Designing a minibinder against a CheY-like receiver domain

The starting design is a helical minibinder of 92 residues. Its target is a CheY chemotaxis protein, or a CheY-like receiver domain, from Natrialbaceae. All structures and effects on binding here are computed, and none has been measured.

Target: MDSTQTQTKTGQRTGNSSLDILLVEDNPGDIRLTREALTEADLEYSLDVFTNGENVLHYLSENVPQPYPDLVFLDLDLPGKDGDEILETMRDDSQLRNLPVIVLTSSESREDIRRCYEATANAYVTKPTDHDRFITIMESIAQFWVEQAELPPDP

Starting binder: QKIKDKEEQERIKKLLEKAADRLEKYIIKNPEDREEIKEAIEEVREMIKKLDLDVLIEKLKSEANKKENPLVSLIYSILYQLLNQYYRELNN

Backbone model:
């Protein structure tokens, strides 16, 4: 079994629809803080959690995901597949290549940051050690993507 | 890859300016970082105004890598990501 569902919705994204988030993270504390951040953002959301890289790749490759995620948080420090491999696989798939992926890491190494951008991560966030700051950063990301997901296509 | 159509470049710059406005709205609510966030957003607006998109994309990447404040780094990262996404959509 490779995912934990907190909420499920159906249908297409519209104005006050929920934000569908896929979180790839094996640290229970960080999972809990992410849920807290999403709750603090006062959002309707669903959160699918995968704790293993091979399981998330299997899930993403079978069919179009349901619900199709609006945002992926990807922790590089996972058992199973390397986060770079996950990113490369997503970017090679025509159905997945445009999914926004925010990489989370404990590393402050500028070389690790550079490698994530070369692997076409959408953004790279060093996890703060302060829990309140972690919650605030995650809340801000979620708030931004709610508005981004609600924008009509620009002709 | 370069974006050569002048109209498309202006359209993308407008989208980036709107994204910068949304970033200011949502990220500035962190009171510890308000001054730094406002400064970063103004720098981004100036970069969008002044730079061709090919230069802008490299500059956004460079600034994201340089910033120690995670929220400021995030601002540049998101804008870099959006511009890369527009490039990929144009080439599909």
């Amino acid at each position: 079994m490779d995912s934990t569902q907190t909420q499920t919705k159906t249908g297409q994204r519209t104005g006050n629809s929920s934000l569908d988030i896929l979180l790839v993270e094996d640290n229970p504390g960080d999972i809990r803080l992410t849920r807290e951040a999403l709750t603090e953002a006062d959002l309707e959301y669903s959160l699918d959690v995968f704790t293993n890289g091979e399981n998330v790749l299997h899930y993403l490759s079978e069919n179009v995901p349901q619900p199709y995620p609006d945002l992926v948080f990807l922790d590089l420090d996972l058992p199973g597949k390397d986060g770079d491999e996950i990113l490369e696989t997503m970017r090679d798939d025509s159905q997945l290549r445009n999914l926004p992926v925010i990489v989370l890491t404990s590393s402050e190494s500028r070389e690790d940051i550079r490698r994530c951008y070369e692997a076409t991560a959408n953004a790279y966030v060093t996890k703060p050690t302060d829990h309140d700051r972690f919650i605030t950063i995650m809340e801000s990301i979620a708030q931004f993507w709610v508005e981004q997901a609600e924008l009509p296509p620009d002709p | 890859q370069k974006i050569k159509d002048k109209e498309e470049q202006e359209r993308i710059k407008k989208l980036l300016e709107k994204a910068a406005d949304r970033l200011e709205k949502y990220i500035i609510k962190n009171p510890e970082d308000r001054e730094e966030i406002k400064e970063a957003i103004e720098e981004v607006r100036e970069m969008i105004k002044k730079l061709d998109l090919d230069v802008l994309i490299e500059k956004l990447k460079s600034e994201a890598n340089k910033k120690e404040n995670p929220l400021v780094s995030l601002i540049y990262s998101i804008l870099y990501q959006l511009l890369n996404q527009y490039y990929r959509e144009l080439n599909n």

The binder's helix 4 lays L71, L74 and I78 against the target's I137, I141, F144 and W145. From helix 1, R22, L23 and Y26 gather around target F144. Helix 2 forms salt bridges from E32 and D33 to target R133, and helix 3 rests on target Y117. Each variant is compared with the parent sequence, the best design so far. Edited positions are always the binder's.

1. The variant with L to F at position 71 is predicted to bind far more strongly than the parent sequence. In helix 4, leucine packs only on target I137, whereas phenylalanine also covers R133 and T136. Binder P70 and L74 gain contacts with R133 and I137. The broad ring seems to suit a surface formed partly by the carbon portions of polar side chains. The edit is carried forward.

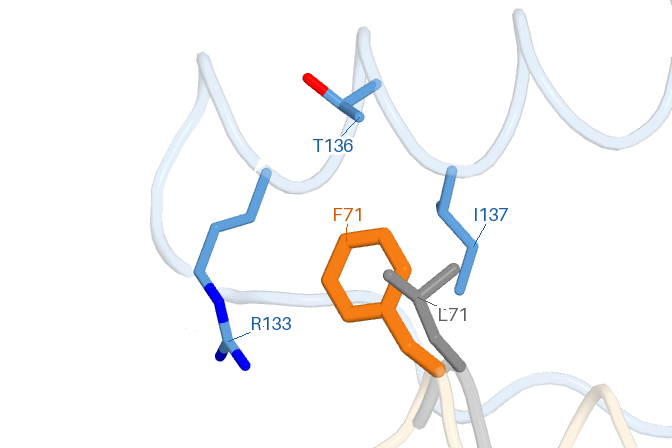
L to F at position 71 beside R133, T136 and I137, with the old side chain gray, the new one orange and target residues blue. In every panel, a dashed line is a polar contact in that particular model; the description keeps to bonds found in a majority of the models.

2. There is reason to expect that N to A at position 69 makes binding weaker. This loop asparagine only grazes target R133, and alanine makes no lasting contact. Binder P70 and F71 also lose their packing on R133. Asparagine often caps the start of a helix, so it may hold these neighbours in place. The parent sequence stays.

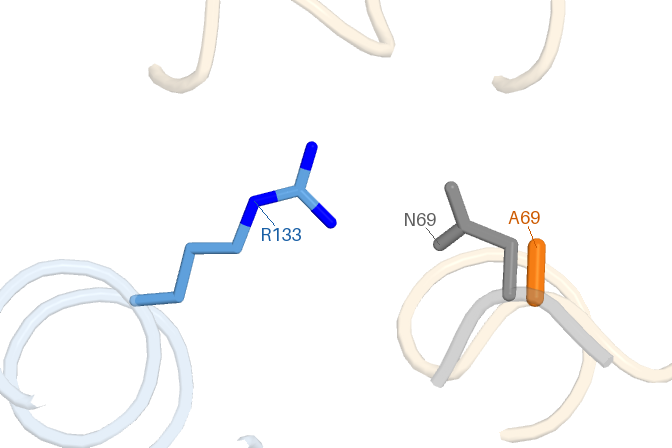
N to A at position 69, with target R133.

3. Predicted affinity following Q to M at position 85 turns out higher. Glutamine, in helix 4, has no steady partner, while methionine brushes target N98 and W145. A flexible, nonpolar side chain plausibly suits the tryptophan, though so light a touch hardly explains the gain. Elsewhere, binder A64 gains a backbone hydrogen bond to target Y124, and S77 loses its bond to target Y117. The edit is kept.

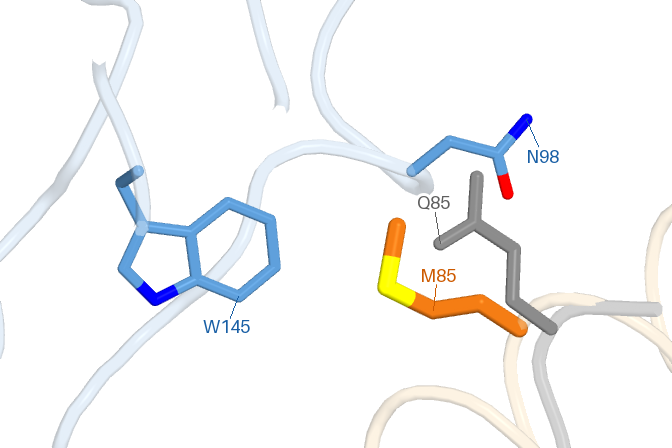
Q to M at position 85, with target N98 and W145.

4. With L to F at position 82, modelled binding comes out far weaker than for the parent sequence. Both residues pack from helix 4 on target F144 and W145, and phenylalanine adds Q148. However, binder Q81 loses its hydrogen bond to the backbone of target V101, and A64 leaves target Y124. The ring probably takes up too much room and disturbs the surrounding fit. Leucine is retained.

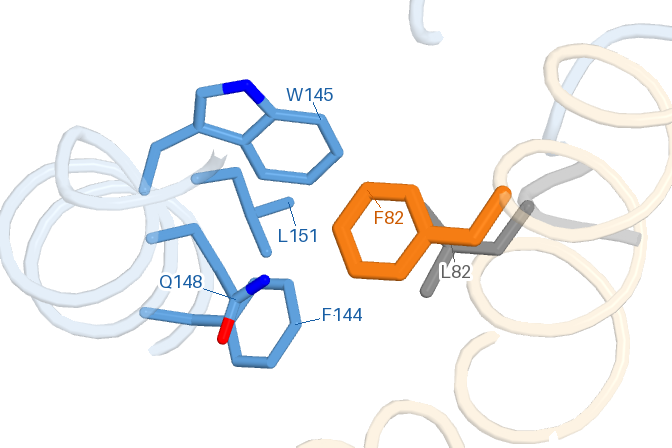
L to F at position 82, with target F144, W145, Q148 and L151.

5. The variant with S to Y at position 73 is predicted to bind more weakly than the parent sequence. Serine, in helix 4, scarcely reaches target Y124. Tyrosine packs on I113, Y124 and V125, but the binder shifts, and its A64 and N65 lose their backbone hydrogen bonds to Y124. Accommodating the rigid ring apparently costs more than the new packing returns. The edit is dropped.

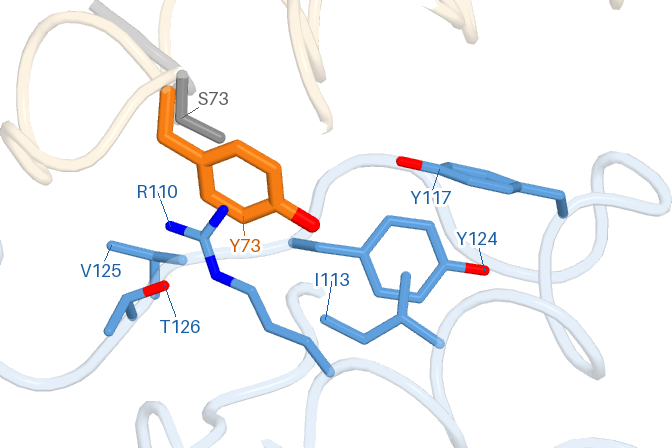
S to Y at position 73, with target residues including I113, Y124 and V125.

6. Y to W at position 26 is expected to make binding far weaker. From helix 1, tyrosine packs on target Q143, F144 and E147 and forms hydrogen bonds with S140 and E147. With tryptophan, no reliable binding arrangement emerges, so its contacts cannot be described. The double ring may be too bulky here. Tyrosine remains.

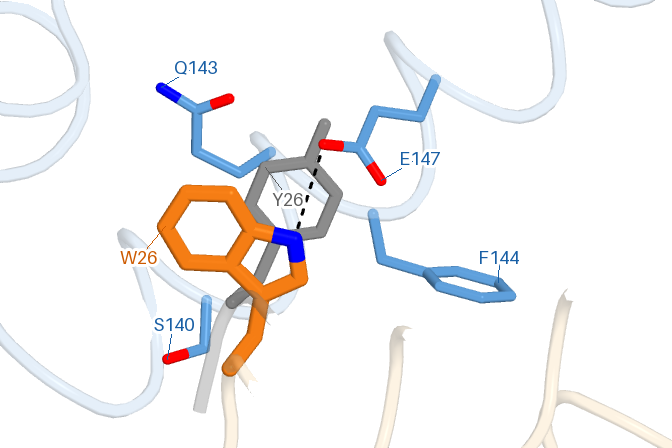
Y to W at position 26, with target S140, Q143, F144 and E147.

7. Computed affinity following N to Q at position 84 turns out lower. Asparagine, in helix 4, packs on target A121, but glutamine finds no lasting partner. Binder A64, N65 and S77 also lose contacts with target Y124. The amide group is the same, which suggests that the shorter side chain fits better. The parent sequence is unchanged.

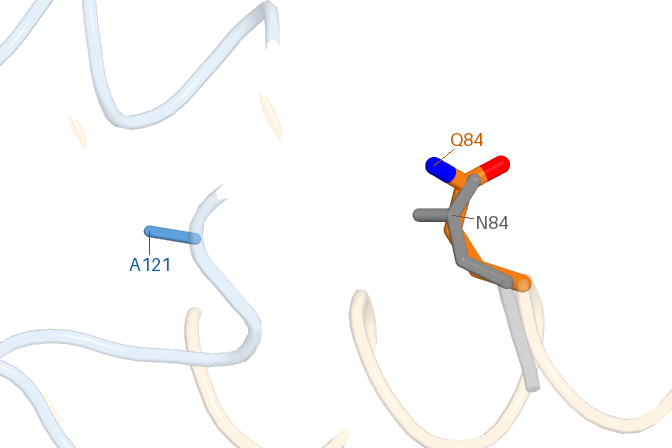
N to Q at position 84, with target A121.

8. With K to T at position 61, predicted binding comes out weaker than for the parent sequence. Lysine reaches from helix 3 to pack on target E118, while threonine packs on Y117 instead. Binder Y80 and R88 gain contacts, but A64 and N65 lose theirs with target Y124. A long, positive side chain probably suits the acidic E118 better, although no salt bridge is seen. Lysine stays.

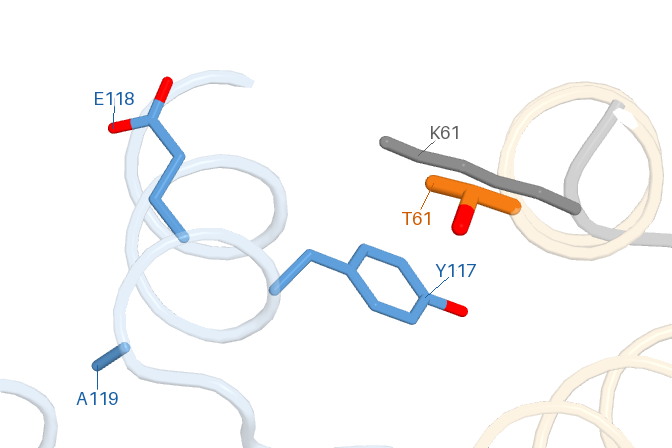
K to T at position 61, with target Y117, E118 and A119.

9. The variant with R to Q at position 22 is predicted to show weaker binding than the parent sequence. Arginine, in helix 1, lies on target F144 and E147 and forms a hydrogen bond with Q148. Glutamine keeps only F144, and binder contacts with target T136 and Y124 also disappear. Arginine's length, and perhaps its charge near E147, appear useful. The edit is not kept.

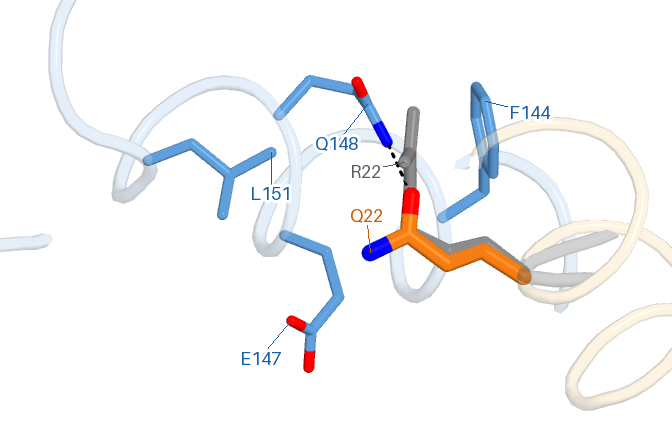
R to Q at position 22, with target F144, E147, Q148 and L151.

10. There is reason to expect that S to Q at position 73 makes binding stronger. Where serine just brushes target Y124, glutamine forms hydrogen bonds with both the backbone and the side chain of T126. Binder L74 moves its packing from target I137 to V125, and M85 settles on target W145. Glutamine seems long enough to reach this strand and, unlike tyrosine, flexible enough to fit. The edit joins the parent sequence.

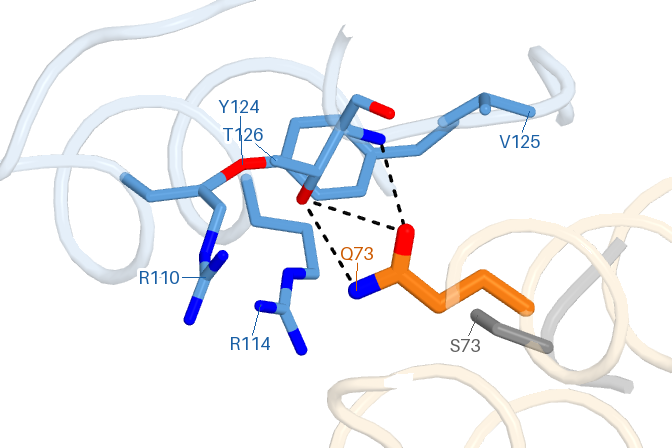
S to Q at position 73, with target residues including Y124, V125 and T126.

11. Modelled affinity following L to F at position 90 turns out essentially unchanged. Neither residue, near the end of helix 4, holds a contact with the target. Binder K61 and Q81 gain some packing and L82 loses some, with no evident net effect. Leucine is kept.

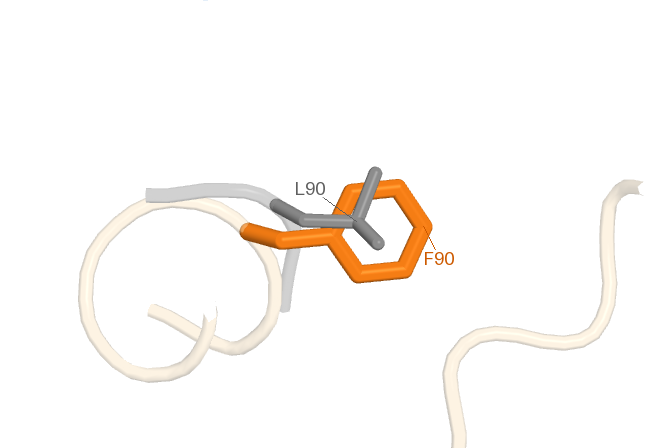
L to F at position 90, with no target residue near enough to draw.

12. With K to L at position 4, predicted binding comes out about equal to that of the parent sequence. This position, early in helix 1, has no steady target contact with either residue, which probably explains why removing the charge matters little. The edit is not carried forward.

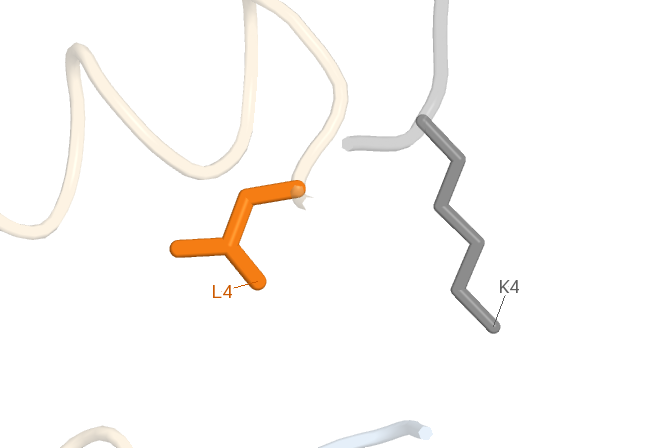
K to L at position 4, with the old binder laid onto the new pose and no target residue near enough to draw.

13. The variant with Y to T at position 26 is expected to bind more weakly than the parent sequence. Threonine keeps the backbone hydrogen bond to target S140 and the packing on S140 and Q143, but loses F144 and the bond to E147. Binder R88 also loses its bond to target N98. Threonine appears too short, just as tryptophan may be too large. Tyrosine stays.

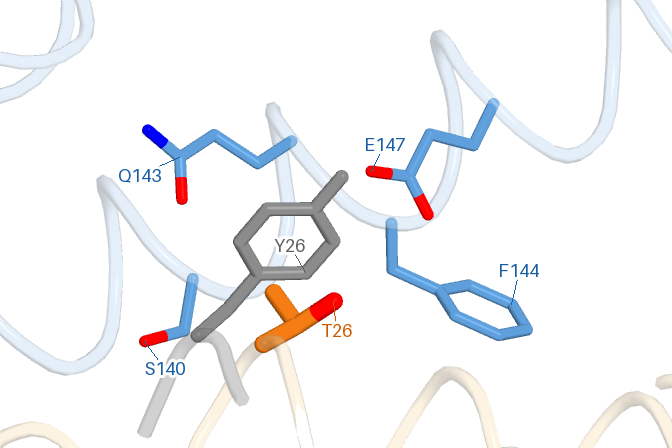
Y to T at position 26, with target S140, Q143, F144 and E147.

14. Q to N at position 73 is predicted to make binding far weaker. Asparagine packs on target Y124 and makes neither of glutamine's hydrogen bonds to T126. Binder L82 and M85 also lose their packing on target Q148 and W145. One carbon shorter, the side chain presumably cannot deliver its amide to T126. Glutamine is retained.

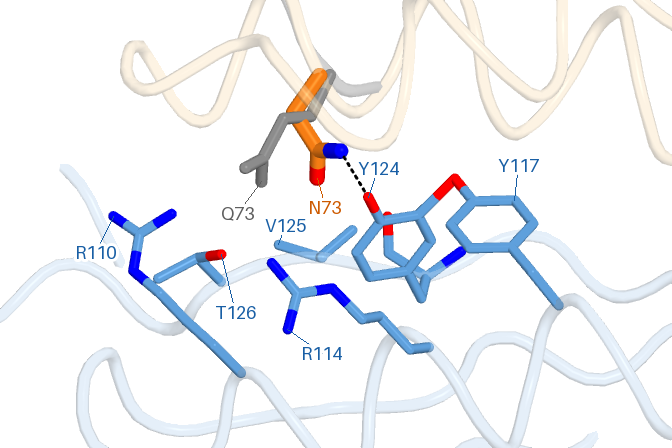
Q to N at position 73, with target residues including Y124, V125 and T126.

15. Computed affinity following Y to H at position 26 turns out about the same. Histidine preserves tyrosine's contacts with target S140, Q143, F144 and E147, adding a hydrogen bond to Q143 and packing on E147. Considered alongside tryptophan and threonine, this suggests that the site suits a single ring able to form hydrogen bonds. The parent sequence keeps tyrosine.

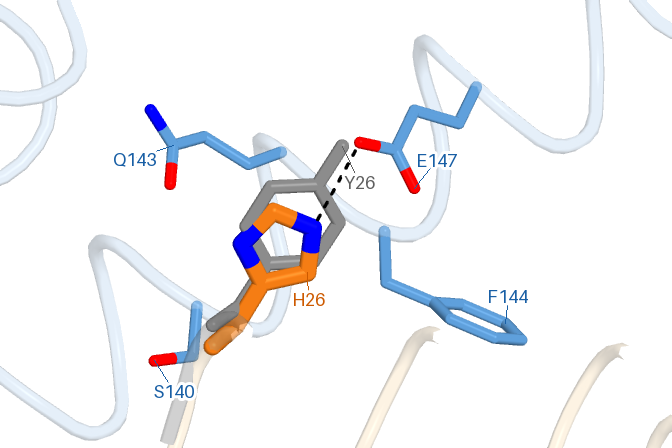
Y to H at position 26, with target S140, Q143, F144 and E147.

The best design is variant 10, which carries L to F at position 71, S to Q at position 73 and Q to M at position 85. It is predicted to bind far more strongly than the starting design, with a confidently modelled interface.

Final binder: QKIKDKEEQERIKKLLEKAADRLEKYIIKNPEDREEIKEAIEEVREMIKKLDLDVLIEKLKSEANKKENPFVQLIYSILYQLLNMYYRELNN

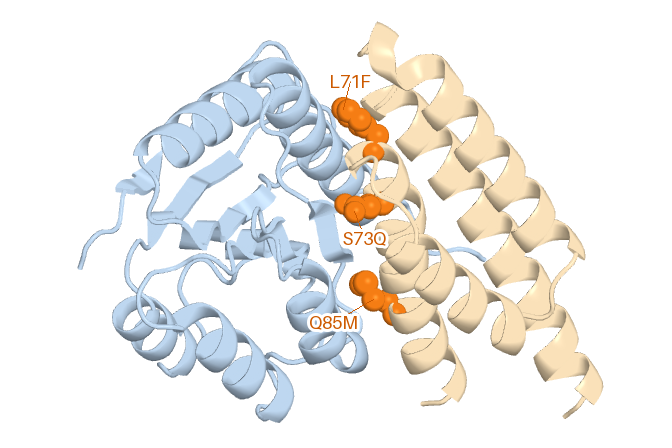
The whole final complex, with the target pale blue, the binder pale orange and the side chains that differ from the start as orange spheres.

The predictions favor a binder whose helices 1 and 4 cover the target helix running from R133 to Q148. In helix 4, they favor phenylalanine at 71 against target R133, T136 and I137, leucine at 82, and methionine at 85 against target W145. Position 73 does best with glutamine, whose amide reaches target T126. In helix 1, they favor arginine at 22 and tyrosine or histidine at 26, both beside target F144 and E147. Lysine at 61 and asparagine at 69 and 84 are worth keeping.

The predictions argue against larger rings at 26 and 82, tyrosine at 73 and a longer amide at 84. They also argue against shortening the side chains at 22, 26, 61, 69 and 73. The edits at 4 and 90, which lack steady target contacts, bring no predicted benefit.